# An antibody Fv against TadD

The target was Flp pilus assembly protein TadD from Actinoplanes campanulatus, possibly a single domain of it.

Target sequence: MRFERHGDPSDLEEAIATGRRVVADSPVDHPDRATILANLGCALHSHAELDEAVTVHEQAVRATPPDDPDLAGRLTDLGGAFIARFQLTGARGDLRTAVRVLRKATR

Starting antibody, numbered sequentially along each chain: VH: QVQLQESGPGLVQPSQSLSITCTVSGFSLTSYGVHWVRQSPGKGLEWLGVIYSWGKVVYNAAFISRLSISKDNSKSQVFFKMNSLQTNDTAIYFCVRDATEEDPNTYWGQGTLVTVSA VL: DVLMTQTPLSLPVSLGDQASISCRSSQTLVDYDGDNMLEWYLQKPGQSPKLLIYKASNRLSGVPDRFSGSGSGTDFTLKISRVEAADLGVYYCFQDQHNPETFGGGTKLEIK

Structure prediction before any mutation:
């Protein structure tokens, strides 16, 4: 479940703690692993944990089959995390990667 | 043909501001970003910042408090302003056209020497 | 800041020799797609730097094939198989993966 519409910091922190525990308890071949990672990545992004958000969204993309209808959304979320980190840090690598990832998401 | 040319004051006194204009031709500032780089005997080549084609500016944090980069797309000019110059700001200042995936080359102006001396 | 360490600082050669220049970064230069975001420049006396190699190993169009770049992660090498007079000058490595973007200290290629 994505934490997009809630602003309360304690709800977001609890969602992150729960998501980390669920990821740690899940086997790597769990059928919902990509969804679990994507939800955690969104919560981390909303909490401005941008380094971890990028890492977790990368894991979610890797866990998503190439023909999965969810792949475009997961690439979009990853690109958004790279854009957010570029806006904060100015690192050219994050901008470059965001553009490439978002192009993949559009087809 | 792609060209960049810096125009600056040459000599500046300590504590004063430096303004340099980069005039470009052979490409559009709406298609390419422009970087600023300086070269000094003490510090070698230093990247100072970039203005991207869509207007975003990213600065080297060491200079952000005293550096401003802007542009006028219609005049094909990029503007560099640095405040509170000291003698260790003496350097050759370059503007540089950014690379892209479609054109990986970078094009450098000839550079303009700025001497900071009392 | 990402430190870019070049060795040697000065490399005296005879024309026709092979030259090898090392660049080491304090952080990885690998991007998300696995590309190494490392460039090599040559600056001849009285001139601006000119790009030779991008993404660690790709020669810019017009650069002779006696120039080759290699390496990955944090360790990079530029080789010149047969040095010509036109190759003399100062070589710089450069990274644009991290902010600030940073240059190496330079390696002067000169005649013995």
């Amino acid at each position: 479940m994505r934490f997009e519409r809630h602003g309360d910091p304690s709800d977001l922190e609890e969602a992150i703690a729960t998501g980390r525990r669920v990821v740690a308890d899940s086997p790597v071949d769990h059928p919902d692993r990509a969804t679990i990672l994507a939800n955690l990545g969104c919560a981390l992004h909303s909490h401005a944990e941008l380094d971890e958000a990028v890492t977790v969204h990368e894991q979610a993309v890797r866990a998503t089959p190439p023909d999965d209808p969810d792949l475009a959304g997961r690439l979009t979320d990853l690109g958004g995390a790279f854009i957010a980190r570029f806006q904060l840090t100015g690192a050219r690598g994050d901008l470059r990667t965001a553009v490439r990832v978002l192009r993949k998401a559009t087809r | 043909q792609v060209q960049l040319q810096e125009s600056g004051p040459g000599l500046v006194q300590p504590s004063q501001s430096l303004s340099i204009t980069c005039t470009v031709s052979g490409f559009s500032l709406t298609s390419y970003g422009v970087h600023w780089v300086r070269q000094s005997p003490g510090k070698g080549l230093e990247w100072l910042g970039v203005i991207y084609s869509w207007g975003k500016v990213v600065y080297n944090a060491a200079f952000i408090s005293r550096l401003s980069i802007s542009k006028d797309n219609s005049k094909s000019q990029v503007f560099f302003k640095m405040n509170s110059l000291q003698t260790n700001d003496t350097a050759i200042y370059f503007c540089v056209r950014d690379a892209t995936e479609e054109d990986p080359n970078t094009y450098w102006g000839q550079g303009t020497l700025v001497t900071v001396s009392a | 800041d990402v430190l870019m360490t070049q060795t040697p600082l000065s490399l005296p050669v005879s024309l026709g020799d092979q030259a090898s220049i090392s660049c080491r970064s304090s952080q990885t230069l690998v991007d998300y797609d696995g590309d190494n975001m490392l460039e090599w420049y040559l600056q001849k006396p009285g001139q601006s730097p000119k790009l030779l190699i991008y993404k660690a190993s790709n020669r810019l169009s017009g650069v002779p094939d006696r120039f080759s770049g290699s390496g990955s992660g944090t360790d990079f090498t530029l080789k010149i198989s047969r040095v010509e007079a036109a190759d003399l000058g100062v070589y710089y490595c450069f990274q644009d993966q991290h902010n600030p973007e940073t240059f190496g200290g330079g390696t002067k290629l000169e005649i013995k």

Every structure and binding outcome here was computed, with no measured affinity behind it.

## The CDR3 loops and the target's arginines

We begin with light Gln97Glu, which ranked far worse than its parent, the starting design. In CDR-L3, the glutamine had hydrogen-bonded to target Arg96 and, backbone to backbone, to target Gly93. Glutamate looked a natural partner for arginine, yet the model could not place the antibody reliably, and the old contacts did not explain why.

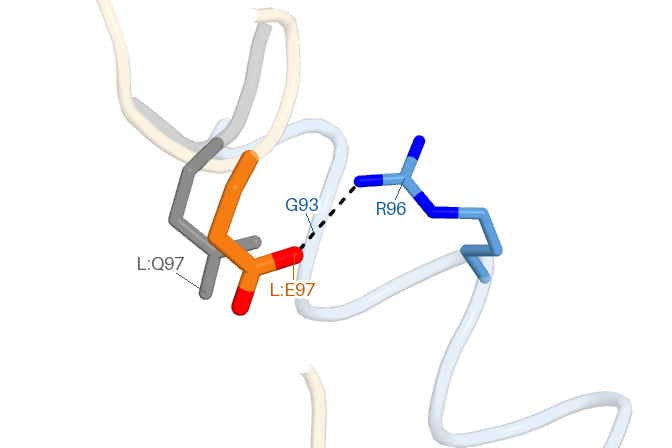
Light Gln97Glu with target Gly93 and Arg96; the old side chain is gray, the new one orange and the target blue. The close-ups each come from a single predicted structure, whose polar contacts are dashed; the discussion ignores those that don't recur across predictions.

Heavy Asp98Ser was predicted to weaken binding greatly. This CDR-H3 aspartate had formed a salt bridge with target Arg92. Serine lacked the charge to do that, which may be why no dependable pose emerged.

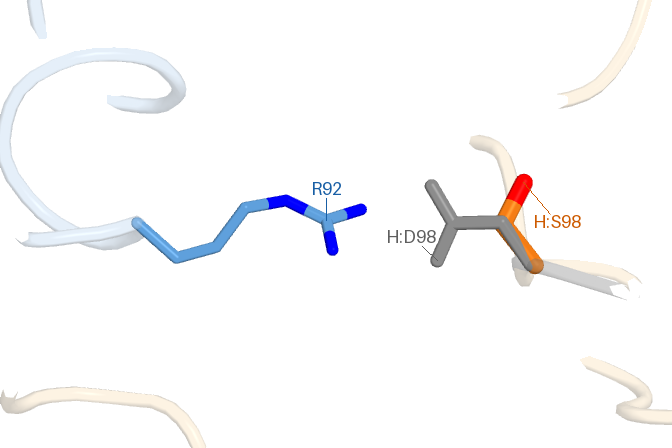
Heavy Asp98Ser, overlaid on the parent's pose, with target Arg92.

Heavy His35Tyr/Val58Ile/Asp98Phe was also far less likely to bind, by the model. His35 had grazed target Arg92, Val58 had rested on target Phe86 and Gly90, and Asp98 again lost its charge. With three mutations and an uncertain pose, no one change could be blamed.

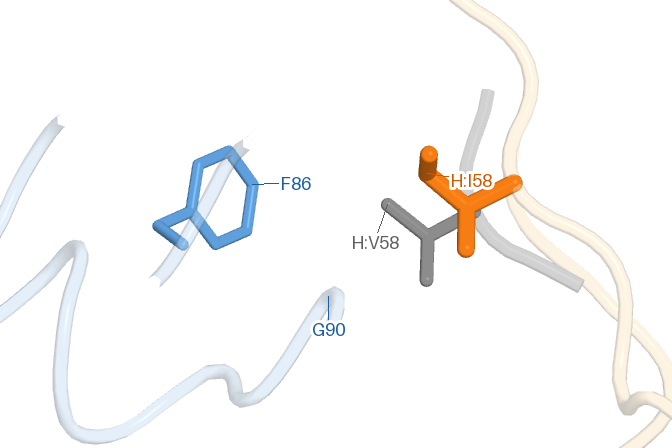
Heavy Val58Ile, overlaid on the parent's pose, with target Phe86 and Gly90.

For heavy Glu101Pro, predicted affinity was lower. Proline removed a salt bridge from CDR-H3 to target Arg100 and restricted the backbone. Either could have contributed to the unreliable pose.

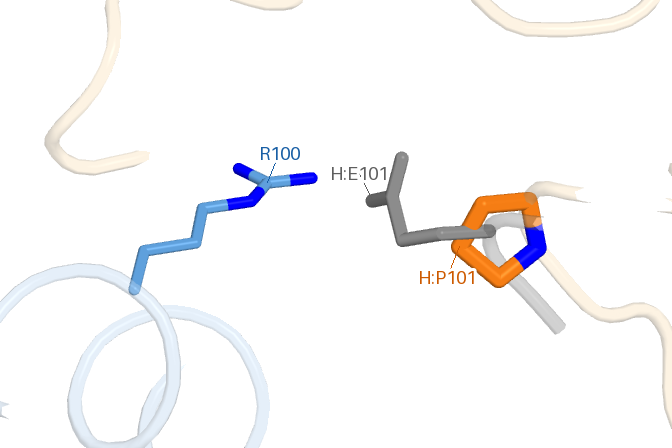
Heavy Glu101Pro with target Arg100.

## The heavy chain around target Arg92

Heavy His35Glu left the ranking about level. Where the CDR-H1 histidine had only brushed target Arg92, glutamate formed a salt bridge, but heavy Lys56 lost its packing on target Phe86. The two effects may have cancelled, and the parent stayed.

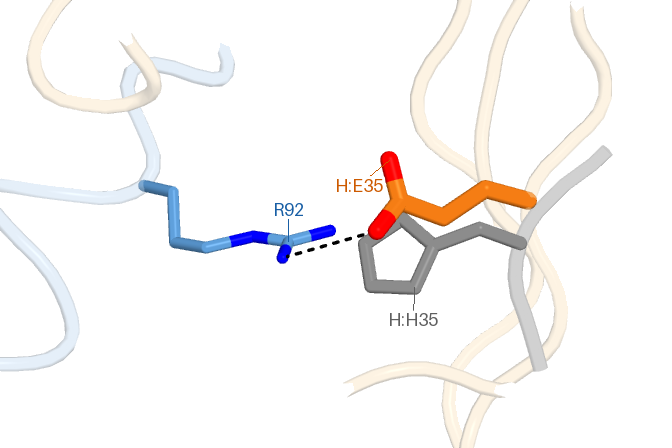
Heavy His35Glu with target Arg92.

Heavy Tyr52Ser brought a large predicted loss. In CDR-H2, the tyrosine had lain against target Phe86, Arg92 and Leu95. Serine was probably too small to cover that surface, and the model found no convincing pose.

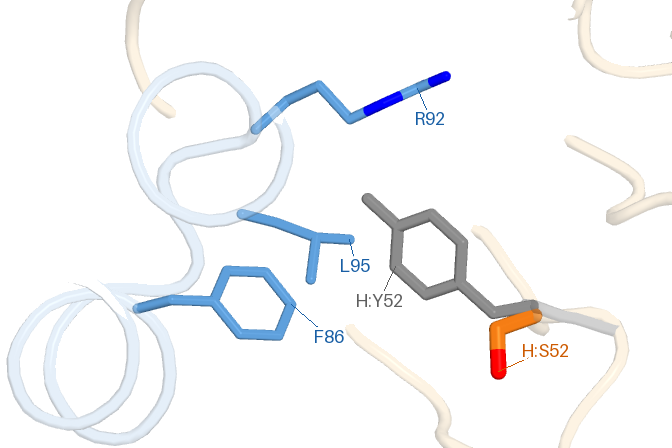
Heavy Tyr52Ser, overlaid on the parent's pose, with target Phe86, Arg92 and Leu95.

## The light chain around target Arg96

Light Asp96Tyr ranked far below the parent. The CDR-L3 aspartate had held target Arg96 through a salt bridge and a backbone hydrogen bond. A bulky, neutral ring could not replace that charge pairing, a plausible reason the pose became uncertain.

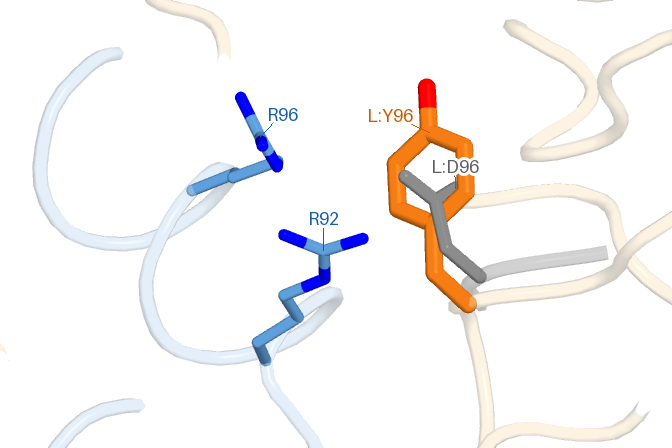
Light Asp96Tyr with target Arg92 and Arg96.

Light Asp96Tyr/Gln97Asp/Asn99Gln was likewise a large predicted loss, without a trustworthy pose. Putting an acid at light 97 did not rescue the tyrosine next door. The variant also replaced Asn99, which had touched target Gly90 and hydrogen-bonded to the backbone of target Thr89.

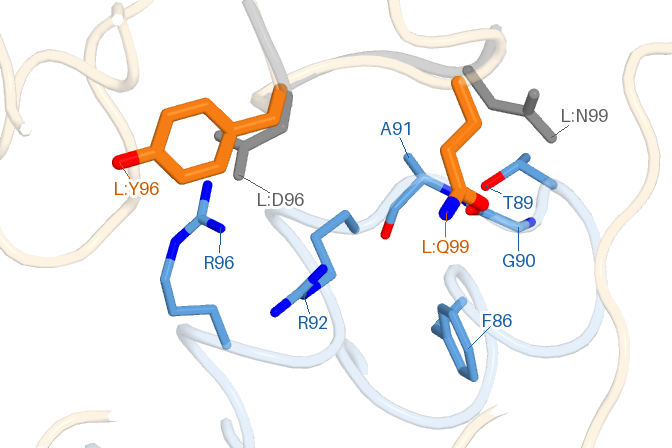
Light Asp96Tyr/Asn99Gln, overlaid on the parent's pose, with target residues including Thr89, Gly90 and Arg96.

With light Asp31Thr/Tyr32Arg/Gln97Leu, predicted affinity fell steeply and the placement was unclear. In CDR-L1, Asp31 had only skimmed target Arg96, whereas Tyr32 had packed against target Glu58, Leu78, Phe82, Thr97 and Val101. Removing an acid and adding an arginine may have suited this basic surface poorly, and leucine could not keep Gln97's side-chain hydrogen bond.

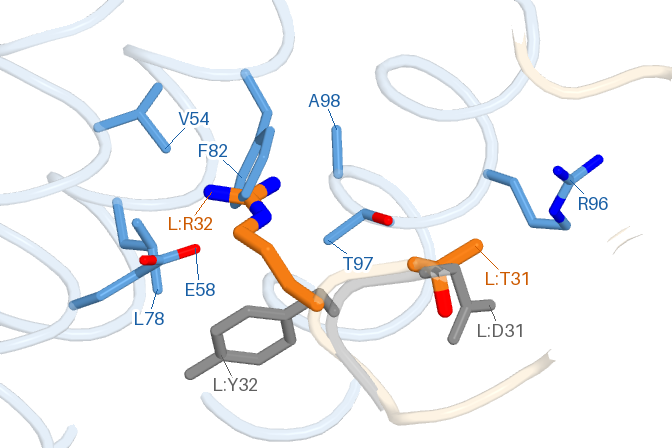
Light Asp31Thr/Tyr32Arg, overlaid on the parent's pose, with target residues including Leu78, Phe82 and Arg96.

## Packing and charge across both chains

Heavy Tyr52His with light Tyr32Phe/Met37Ile ranked far worse. Both tyrosines had supplied broad packing, and Met37 had leaned on target Arg96. The rings stayed aromatic and isoleucine stayed hydrophobic, but the model gave no secure pose from which to separate their effects.

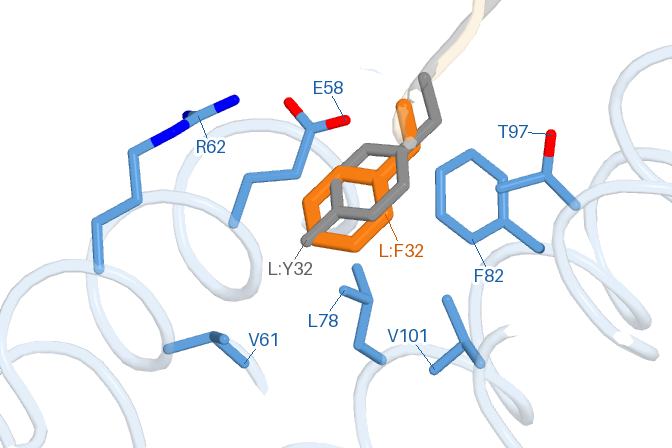
Light Tyr32Phe with target residues including Leu78, Phe82 and Val101.

Heavy Tyr52Phe with light Tyr32Gly/Asp96Asn was much less likely to bind, by the model, and had no settled pose. It removed a hydroxyl, a whole packing ring and the charge paired with target Arg96. Any of these might have mattered.

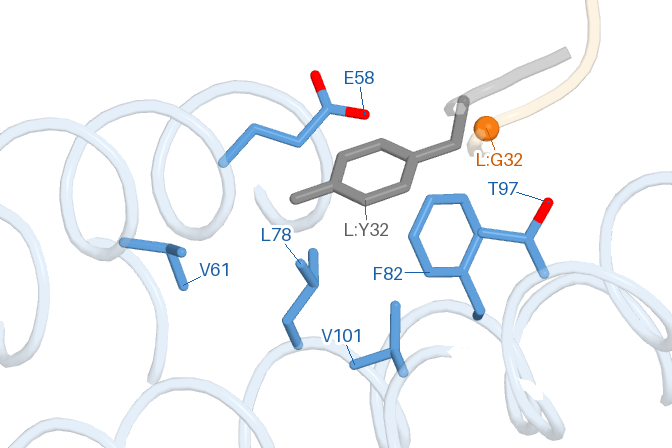
Light Tyr32Gly, overlaid on the parent's pose, with target residues including Leu78, Phe82 and Val101.

Heavy Asp98Pro was predicted to weaken binding, though less than serine had. The pose was again doubtful. Every replacement here had removed the salt bridge to target Arg92, suggesting that the starting arrangement relied on it.

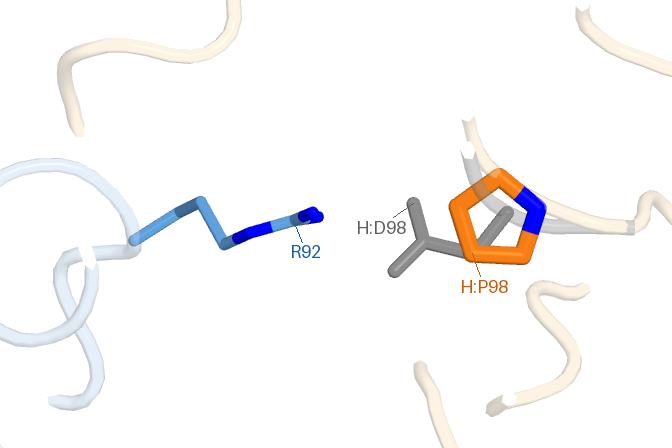
Heavy Asp98Pro, overlaid on the parent's pose, with target Arg92.

Heavy Lys56Tyr with light Gln97Glu/Asn99Ser ranked better and became the parent. The pose shifted. Heavy Lys56 had packed on target Phe86; tyrosine packed on target Ile83 and Leu95 instead, keeping the hydrogen bond to target Gln87. Light Glu97 formed a salt bridge with target Arg96, and its backbone bond moved from target Gly93 to Arg92. Light Ser99 gave up the bond to target Thr89, but touched target Phe86 and paired backbones with target Gly90.

Elsewhere, heavy Trp54 moved from target Leu95 to Val99 and Leu102, and light Asp31 gained a salt bridge to target Arg96. Heavy Tyr52 left target Phe86, and heavy Val58 left target Gly90. Less positive charge and new hydrophobic packing plausibly suited this surface. Since light Gln97Glu alone had ranked far worse, the predicted gain belonged to the combination.

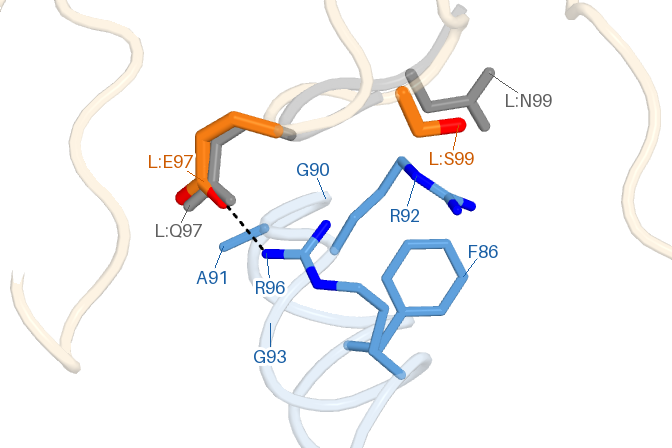
Light Gln97Glu/Asn99Ser, with the old binder overlaid on the new pose, beside target residues including Phe86, Gly90, Arg92 and Arg96.

## CDR-H2, CDR-L1 and their neighbours

On this parent, heavy Tyr52Phe sharply lowered predicted affinity. Both rings packed on target Leu95 and Val99, so the contacts did not account for the drop. The only chemical difference was the hydroxyl.

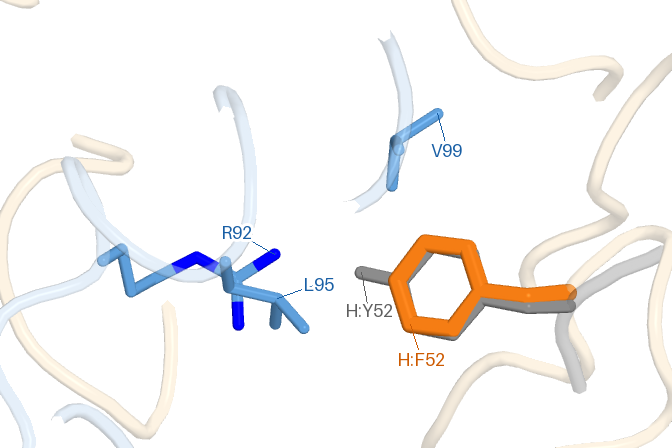
Heavy Tyr52Phe with target Arg92, Leu95 and Val99.

Heavy Ala99Gly with light Asp33Phe/His98Gly ranked far worse, leaving no credible pose. Heavy Ala99 and light Asp33 had no lasting target contact in this parent, and light His98 only grazed target Gly90 and Arg92. Two glycines may have loosened the CDR3 loops, or the lost acid may have mattered at a distance.

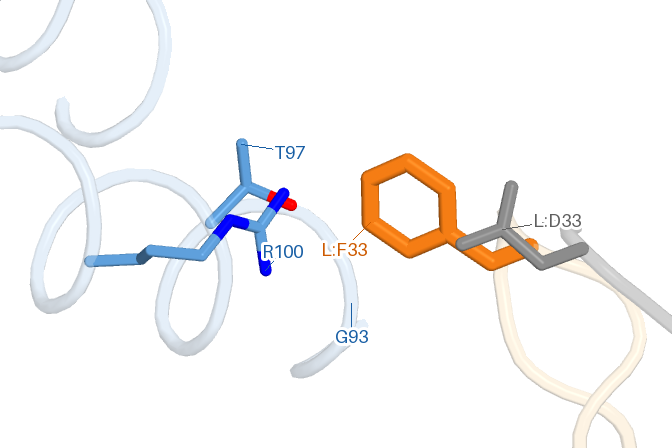
Light Asp33Phe, overlaid on the parent's pose, with target Gly93, Thr97 and Arg100.

Light Tyr32His was predicted to strengthen binding and was carried forward. In the shifted pose, tyrosine had packed on target Gly93 and Asp94 and hydrogen-bonded to target Thr97 and the Gly93 backbone. Histidine made no persistent contact, so the contacts did not explain the improvement. Perhaps the smaller ring let neighbouring loops settle.

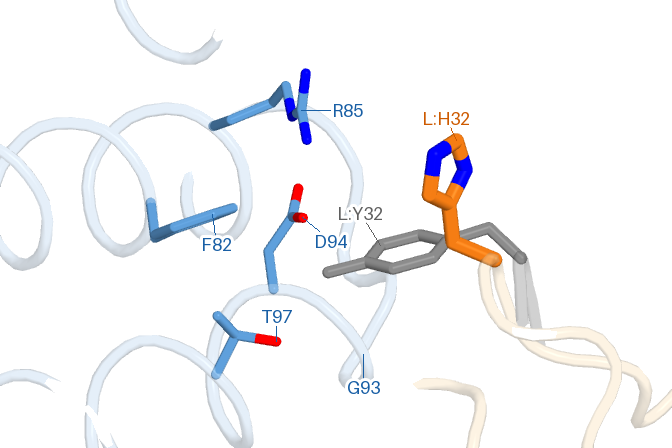
Light Tyr32His with target residues including Gly93, Asp94 and Thr97.

## The acids along the target's arginine ridge

Heavy Tyr52His/Glu102Tyr with light Asp96Ser produced a large predicted loss and no reliable placement. In this parent, heavy Tyr52 hydrogen-bonded to target Arg92 besides packing on target Leu95 and Val99. Heavy Glu102 paired with target Arg107, and light Asp96 with both target Arg92 and Arg96. Removing two acids probably hurt, though no mutation was isolated.

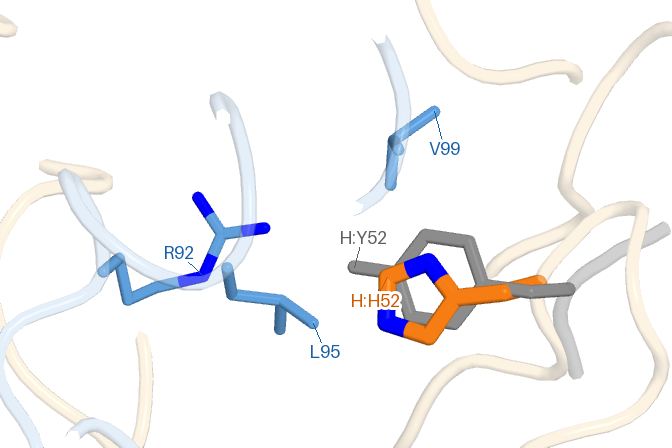
Heavy Tyr52His, overlaid on the parent's pose, with target Arg92, Leu95 and Val99.

Light Asp96Glu ranked worse. Glutamate kept the backbone hydrogen bonds to target Arg92 and Arg96 and the salt bridge to Arg92, but lost the one to Arg96. The extra methylene apparently put the charge where it could no longer serve both.

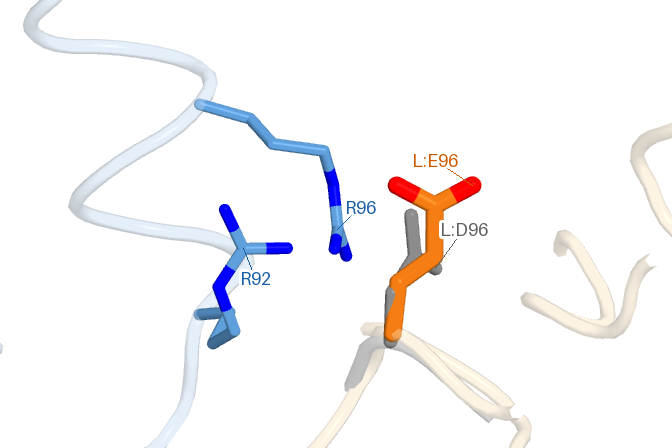
Light Asp96Glu with target Arg92 and Arg96.

## What the predictions favor

The best design carried heavy Lys56Tyr and light Tyr32His/Gln97Glu/Asn99Ser. It ranked far better than the start, with moderate confidence in its predicted interface.

Final sequence: VH: QVQLQESGPGLVQPSQSLSITCTVSGFSLTSYGVHWVRQSPGKGLEWLGVIYSWGYVVYNAAFISRLSISKDNSKSQVFFKMNSLQTNDTAIYFCVRDATEEDPNTYWGQGTLVTVSA VL: DVLMTQTPLSLPVSLGDQASISCRSSQTLVDHDGDNMLEWYLQKPGQSPKLLIYKASNRLSGVPDRFSGSGSGTDFTLKISRVEAADLGVYYCFQDEHSPETFGGGTKLEIK

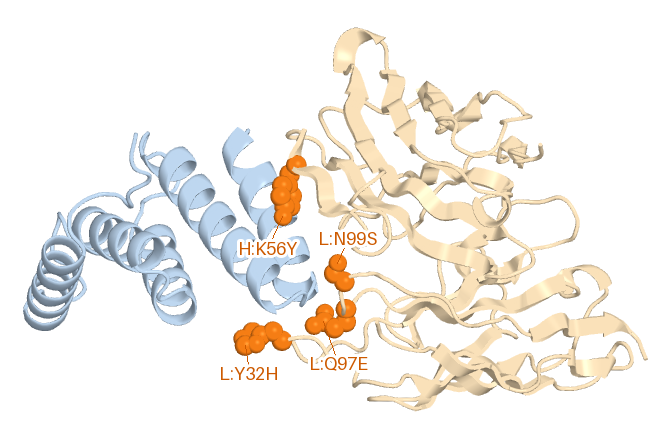
The final complex, with the target pale blue, the binder pale orange and side chains differing from the start as orange spheres.

The predictions favored well-placed acids facing the target's arginines. Light Asp31, Asp96 and Glu97 surrounded target Arg96, while light Asp96 and Glu101 engaged target Arg92. Heavy Glu101 and Glu102 reached target Arg100 and Arg107. Length counted as well as charge, with aspartate preferred at light 96. Heavy Asp98 mattered in the starting pose, although it was not among the final contacts.

They also favored aromatics at heavy 52, 54 and 56 over the hydrophobic patch of target Ile83, Leu95, Val99 and Leu102, and specifically tyrosine at heavy 52. Heavy Val58 and a small serine at light 99 covered target Phe86, while light 32 did better as histidine than as tyrosine in the shifted pose.

The model argued against neutralizing the arginine-facing acids, replacing heavy Tyr52, or putting proline at heavy 98 or 101. It gave no automatic reward for an added acid, and favored glutamate at light 97 only alongside the changes at heavy 56 and light 99.